# Side-chain variants of a minibinder against a bacterial DinB-like protein

The target was a bacterial DinB-like domain-containing protein.

Target sequence: MSAPEVWLRGALPDIAPILQPAAHAVMQVREELERLLPTLSADEAWVAPGGAASVGYHARHLAAATDRLLTYARGESLSEAQRARLALEKAVPEPPPNGAALLDEVTRALDDAVQQLRDWSTHPGTLLAAREVGRARLPTTVLGLLFHVAEHAQRHAGQVATTVKVVRGGRAPASST

The site was mostly helical and brought together residues from the early and late parts of the target chain. A 63-residue minibinder faced it with its first two helices.

Starting binder sequence: SVDAQFDELLRLLAGITDPGYRRFYRRIFRRAIHFTPDDALRARVQAKLEVVVAGDPDADADP

All structures and binding outcomes described here were computer predictions, not measurements. Each variant was built from and compared with the parent, meaning the best design up to that point. Mutations always refer to the binder.

## 1. R31I

R31I replaced a helix 2 arginine that formed a salt bridge with target Glu5 and lay against target Trp7 and Pro21. Predicted affinity was lower, and the starting design remained the parent. The variant had no reliable pose. Isoleucine is uncharged and shorter than arginine, so it would forfeit the salt bridge and perhaps the reach to the tryptophan.

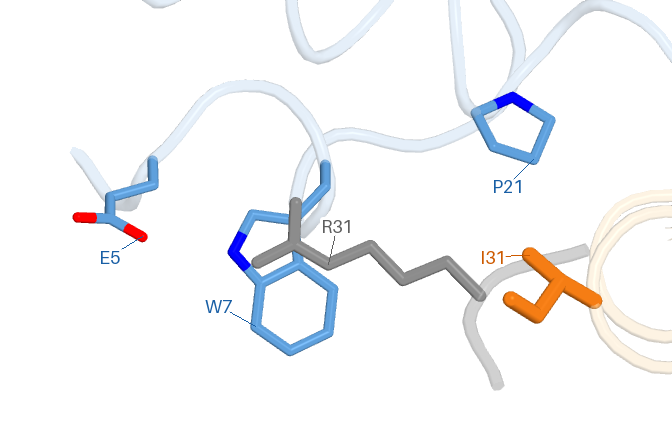
R31I near target Glu5, Trp7 and Pro21, with the old side chain gray, the new one orange and target residues blue. In every panel, a dashed line is a polar contact in that particular model; the text goes by what most predictions agree on, which may be fewer bonds.

## 2. Q5L and I28Q

Q5L changed a helix 1 glutamine that touched target Ile18 and Leu128 and hydrogen-bonded to the target backbone at Pro124. I28Q changed a helix 2 isoleucine resting on target Pro21 and Phe147. Computed binding went down, and neither mutation was kept. The binder's placement became uncertain. Leucine cannot make that hydrogen bond, and glutamine would bring a polar amide to a nonpolar patch, so either mutation could have been responsible.

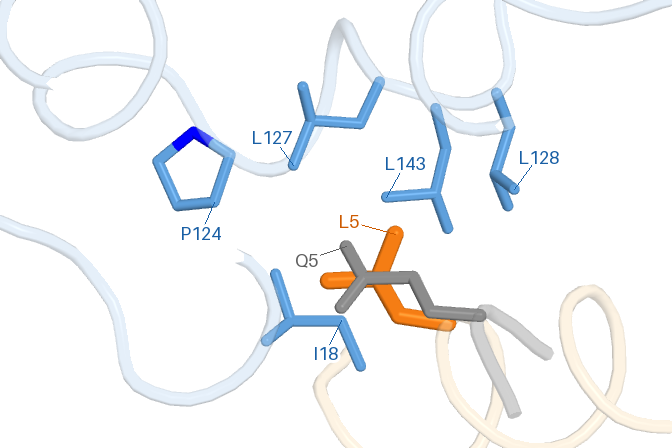
Q5L beside target Ile18, Pro124, Leu127, Leu128 and Leu143.

## 3. Y25N and F35T

Y25N and F35T exchanged two aromatic residues of helix 2 for small polar ones. Binder Tyr25 had contacted target Phe147 and Glu151, while binder Phe35 had met target Gly10, Ala11, Gln20 and His24. The pair was disfavored by the calculation and dropped. No dependable complex emerged, possibly because packing surface was removed in two places at once.

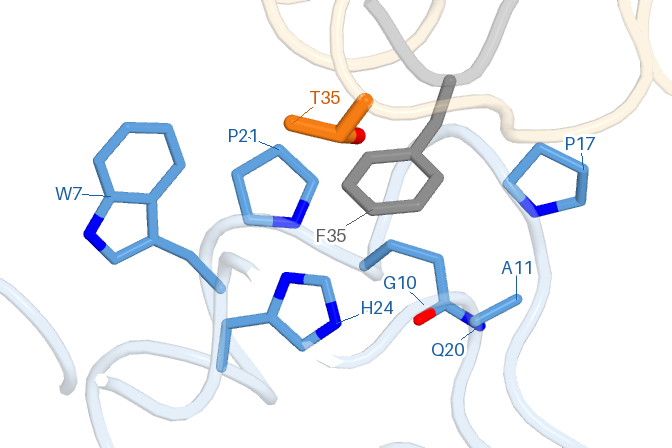
F35T with nearby target residues, including Gly10, Ala11, Gln20 and His24.

## 4. Q5I and F6Y

Q5I removed the binder amide that bonded to the backbone of target Pro124, and F6Y added a hydroxyl to the neighboring helix 1 ring, which touched target Ile18. Together they were predicted to diminish binding, so the parent stood. The pose was unresolved, but a lost hydrogen bond and a polar group against isoleucine were both plausible costs.

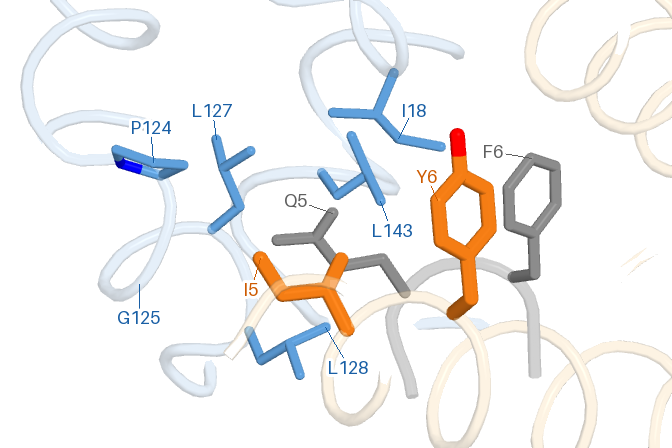
Q5I and F6Y near target Ile18, Pro124, Leu128 and Leu143.

## 5. A4V and F35V

A4V enlarged a helix 1 alanine that only grazed target Leu128. F35V shortened the side chain lying against target Gly10, Ala11, Gln20 and His24. The modelled interface deteriorated, and both mutations were discarded. No clear binding mode was obtained. Valine branches close to the backbone and suits helices relatively poorly, which may have mattered at either position.

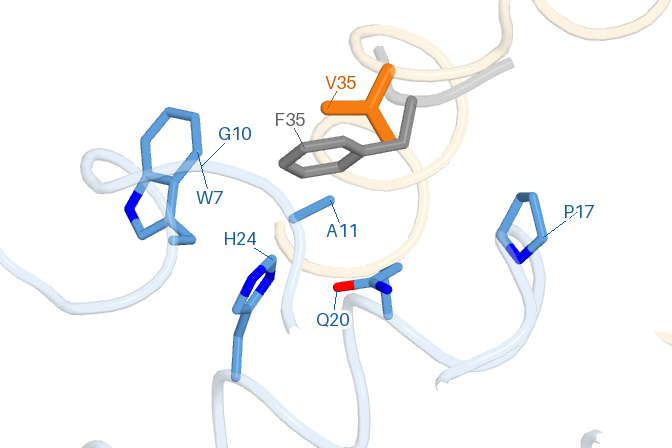
F35V laid onto the parent's pose, near target Gly10, Ala11, Gln20 and His24.

## 6. Y21Q

Y21Q put a neutral amide in place of the helix 2 tyrosine that leaned on target Glu151. Predicted affinity was lower, and the tyrosine stayed. The variant could not be placed with confidence. Glutamine probably gave up the ring's broad contact without offering the glutamate a complementary charge.

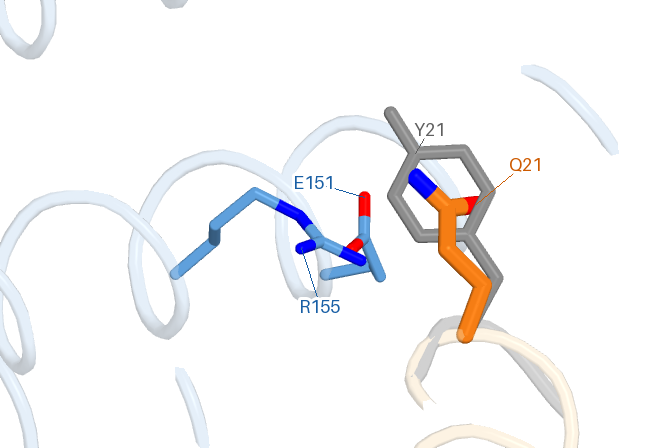
Y21Q laid onto the parent's pose, beside target Glu151 and Arg155.

## 7. D3E and Y21R

D3E lengthened a helix 1 aspartate that had no persistent target contact, and Y21R replaced the tyrosine against target Glu151 with arginine. Computed binding went up sharply, and this variant became the parent.

Binder Arg21 still lay against target Glu151 and now formed a salt bridge with it, despite the like charge of target Arg155 nearby. Binder Glu3 gained no lasting contact. The charge pair was therefore the likelier explanation, although the two mutations were not tested separately.

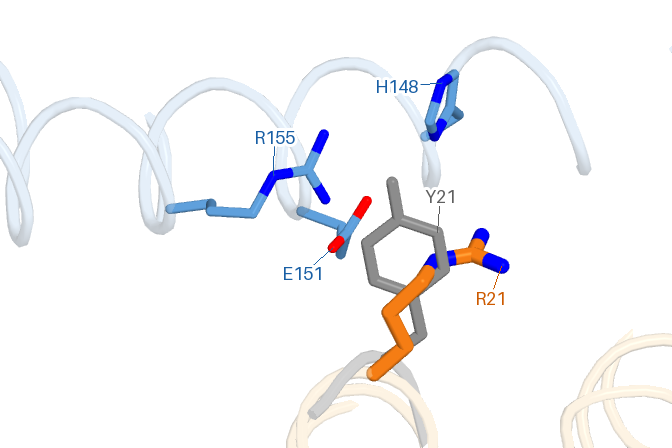
Y21R with target His148, Glu151 and Arg155.

## 8. R21D and F24Y

R21D reversed the charge paired with target Glu151. F24Y added a hydroxyl to a helix 2 ring that covered target Ala150, Glu151 and Gln154. The calculation strongly disfavored the variant, and the parent was retained. No reliable pose was found. Aspartate would be expected to repel the target glutamate, and the hydroxyl may also have crowded the target helix.

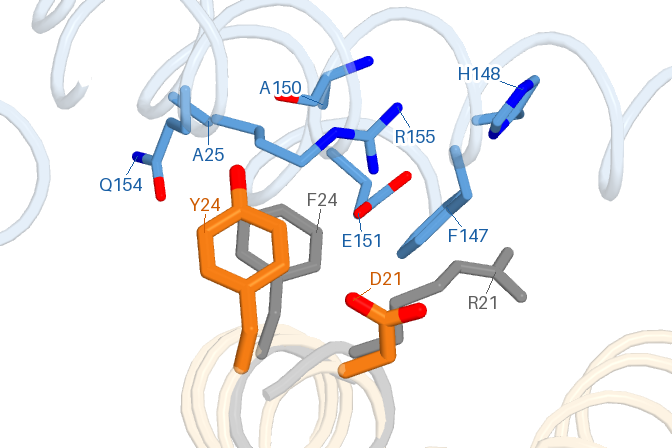
R21D and F24Y laid onto the parent's pose, near target Ala150, Glu151, Gln154 and Arg155.

## 9. F35L

F35L substituted leucine for the helix 2 phenylalanine, which in this parent rested on target His24. The mutation was predicted to boost binding and was carried forward. Binder Leu35 contacted target Gln20 instead. That exchange alone did not explain the gain. Leucine may have fitted more easily than the rigid ring, while offering more reach and better helix compatibility than the threonine and valine tried earlier.

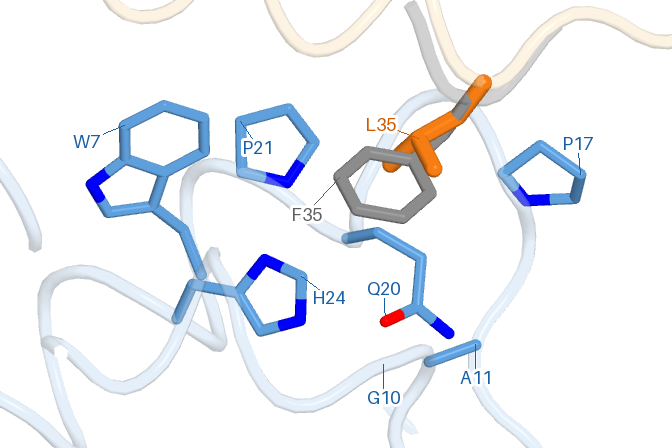
F35L among target Trp7, Pro17, Gln20, Pro21 and His24.

## 10. E8F and I28A

E8F replaced a helix 1 glutamate that touched target Leu128 and Thr141 and hydrogen-bonded to the latter. I28A trimmed the helix 2 isoleucine against target Phe147. The modelled interface improved, and both mutations entered the parent.

Binder Phe8 lost the hydrogen bond but spread across target Leu128, Thr141, Leu143 and Gly144, while binder Ala28 still reached target Phe147. A ring probably suited this largely nonpolar patch better than a carboxylate did, though the smaller alanine may also have helped the helices settle together.

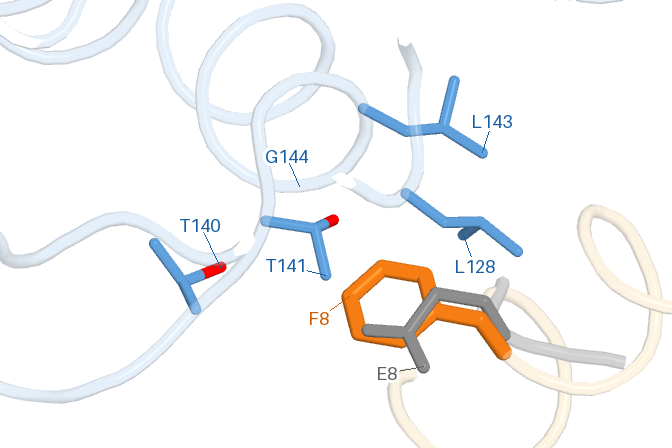
E8F against target Leu128, Thr140, Thr141, Leu143 and Gly144.

## 11. P63V

P63V changed the binder's terminal loop residue, a proline that touched target Trp7. Predicted affinity was essentially unchanged, and the proline was kept. Valine made no steady contact with the target, suggesting that the interaction at this probably mobile chain end contributed little.

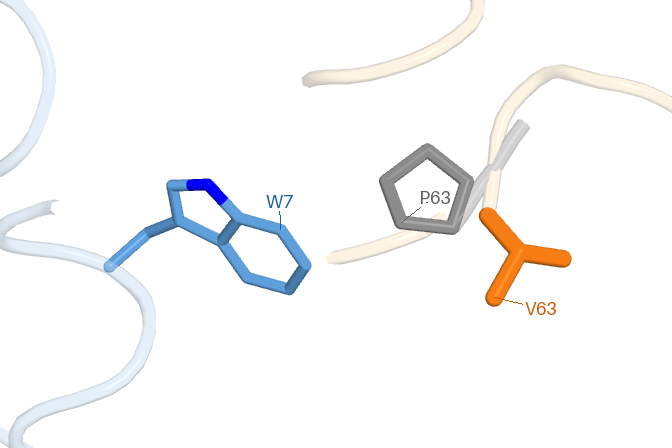
P63V near target Trp7.

## 12. F6R and F29Y

F6R introduced a charge where helix 1 met target Ile18, and F29Y added a hydroxyl where helix 2 met target Phe147. Computed binding went down steeply, so neither was adopted. The complex was poorly defined. Both mutations brought polar groups to nonpolar contacts, where shedding bound water would probably be costly, especially for arginine.

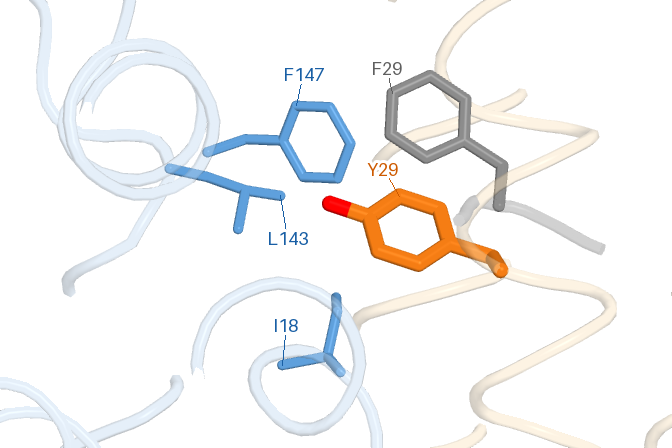
F29Y with target Ile18, Leu143 and Phe147.

## 13. Q5V and A28W

Q5V replaced the glutamine that bonded to the backbone of target Pro124 and, in this parent, lay along target Leu127, Leu128 and Leu143. A28W greatly enlarged the alanine facing target Phe147. Predicted affinity was much lower, leaving the parent in place. No trustworthy pose resulted. Tryptophan may have been too bulky for a space that had held isoleucine or alanine, and valine could not supply the hydrogen bond.

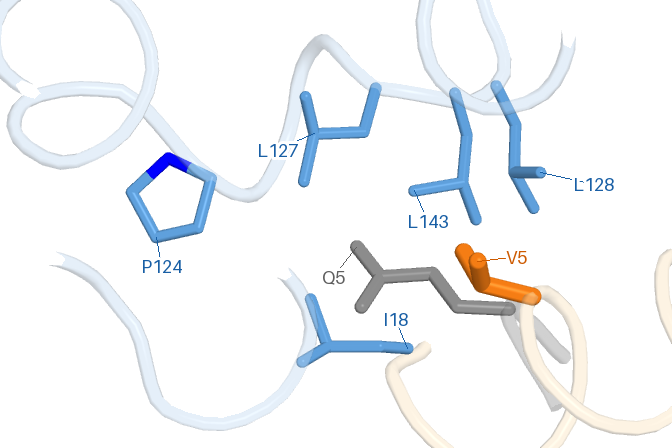
Q5V laid onto the parent's pose, beside target Ile18, Pro124, Leu127, Leu128 and Leu143.

## 14. F29I and D39A

F29I removed a helix 2 ring touching target Phe147, while D39A neutralized a helix 3 aspartate with no regular target contact. Computed binding stayed about level, and the parent was retained. Neither new residue engaged the target steadily, and binder Pro63 also lost its contact with target Trp7. Both lost contacts appeared dispensable, unless D39A offset their cost.

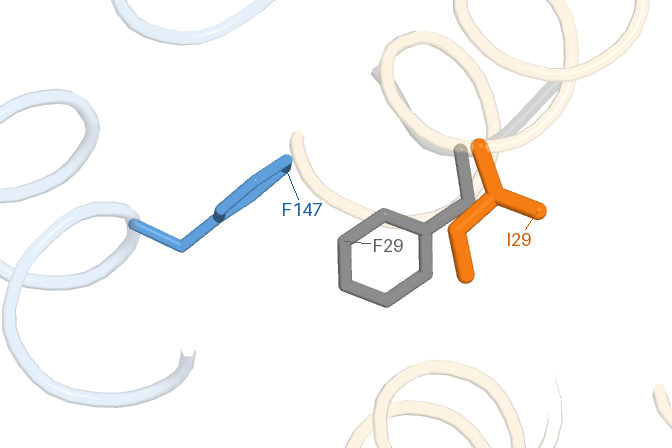
F29I beside target Phe147.

## 15. F6V and F24Y

F6V shrank the helix 1 side chain on target Ile18. F24Y extended the helix 2 ring that sat against target Ala25, Ala150, Glu151 and Gln154. The modelled interface deteriorated markedly, and the pair was set aside. The binder had no well-defined position. F24Y had now appeared in two large losses, which suggested little room for a hydroxyl, but reduced packing by binder Val6 could also have explained this one.

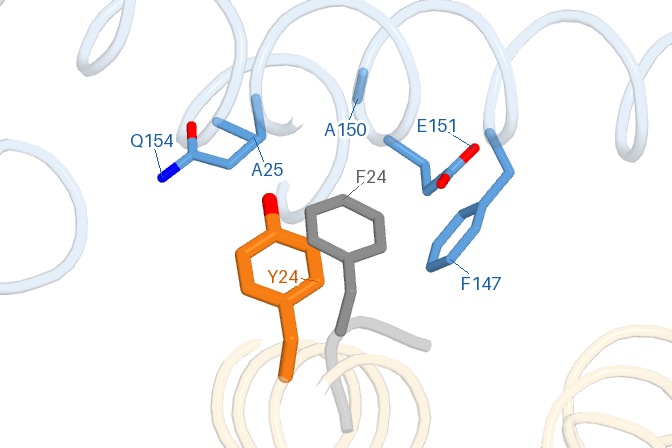
F24Y among target Ala25, Phe147, Ala150, Glu151 and Gln154.

## 16. F24N and A32F

F24N placed a small amide at the binder position facing target Ala25, Ala150, Glu151 and Gln154. A32F put a ring where a helix 2 alanine met target Pro21. The combination was predicted to diminish binding greatly and was not kept. With no credible pose, the cause could only be inferred: asparagine may have left a gap, while phenylalanine may have pushed the helix away from the proline.

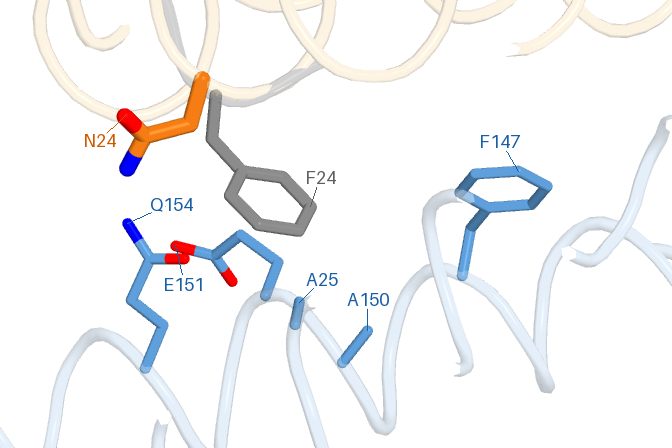
F24N laid onto the parent's pose, with target Ala25, Phe147, Ala150, Glu151 and Gln154.

## 17. Q5F and L9P

Q5F replaced the glutamine bonded to target Pro124, and L9P replaced a helix 1 leucine nestled against target Ile18, Leu143 and Phe147. This variant was heavily disfavored by the calculation, and the parent stood. Its binding geometry was uncertain. Proline lacks the backbone amide hydrogen that a helix uses and probably distorted helix 1, while phenylalanine could not preserve the glutamine's hydrogen bond.

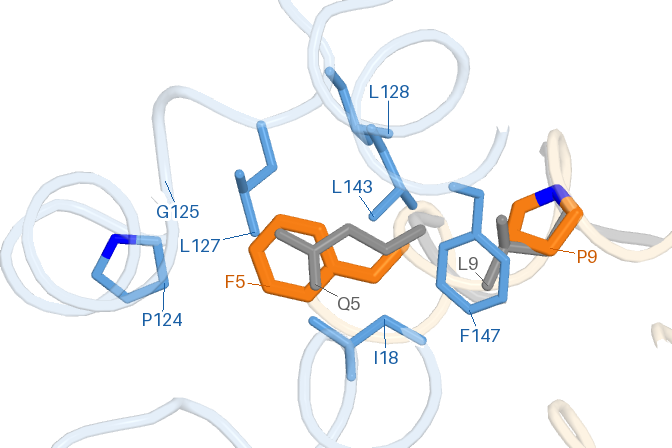
Q5F and L9P near target Ile18, Pro124, Leu128, Leu143 and Phe147.

## 18. F8Y

F8Y added a hydroxyl to the helix 1 ring lying across target Leu128, Thr141, Leu143 and Gly144. Predicted affinity was about the same, so phenylalanine was retained. Binder Tyr8 kept those contacts and added a hydrogen bond to target Thr141. The bond may have merely repaid the cost of removing water from the hydroxyl.

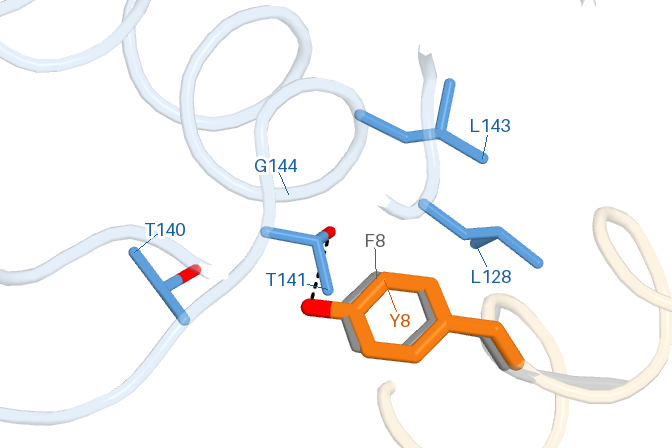
F8Y against target Leu128, Thr140, Thr141, Leu143 and Gly144.

## Final design and target preferences

The best design overall was variant 10, which carried D3E, E8F, Y21R, I28A and F35L. Its predicted binding was far better than that of the starting design, and its interface was modelled with confidence.

Final binder sequence: SVEAQFDFLLRLLAGITDPGRRRFYRRAFRRAIHLTPDDALRARVQAKLEVVVAGDPDADADP

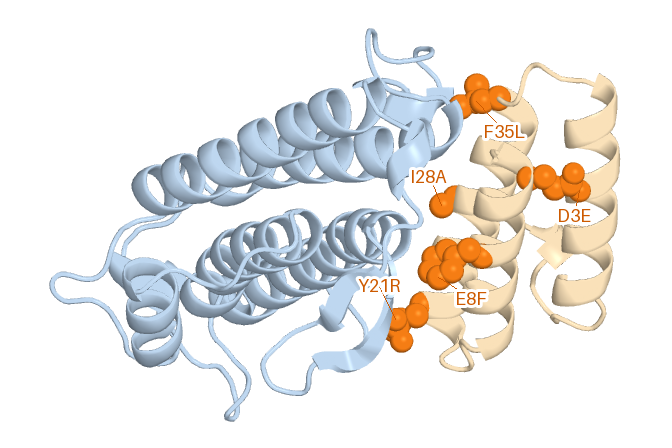
The final complex, with the target pale blue, the binder pale orange and side chains that differ from the start as orange spheres.

The predictions favored a mostly nonpolar two-helix face over target Ile18, Pro21, Leu128, Leu143 and Phe147, supported by a few polar interactions. On binder helix 1, this meant Gln5 bonded to the backbone of target Pro124, hydrophobic Phe6 and Leu9, and either phenylalanine or tyrosine at position 8. On binder helix 2, it meant Arg21 opposite target Glu151, aromatic Phe24 and Tyr25, small residues at 28 and 32, Arg31 along target Trp7 and Pro21, and leucine at 35. Binder positions 29, 39 and 63 tolerated the nonpolar replacements tried.

The calculation disfavored glutamine at binder position 21 and isoleucine at 31. It also disfavored variants that replaced binder Gln5, Phe6 or Phe24, or that introduced an acid at 21, small polar residues at 25 and 35, glutamine at 28, valines at 4 and 35, large rings at 28 or 32, or proline at 9. Those changes all came in pairs, so the preference at each individual position was less certain.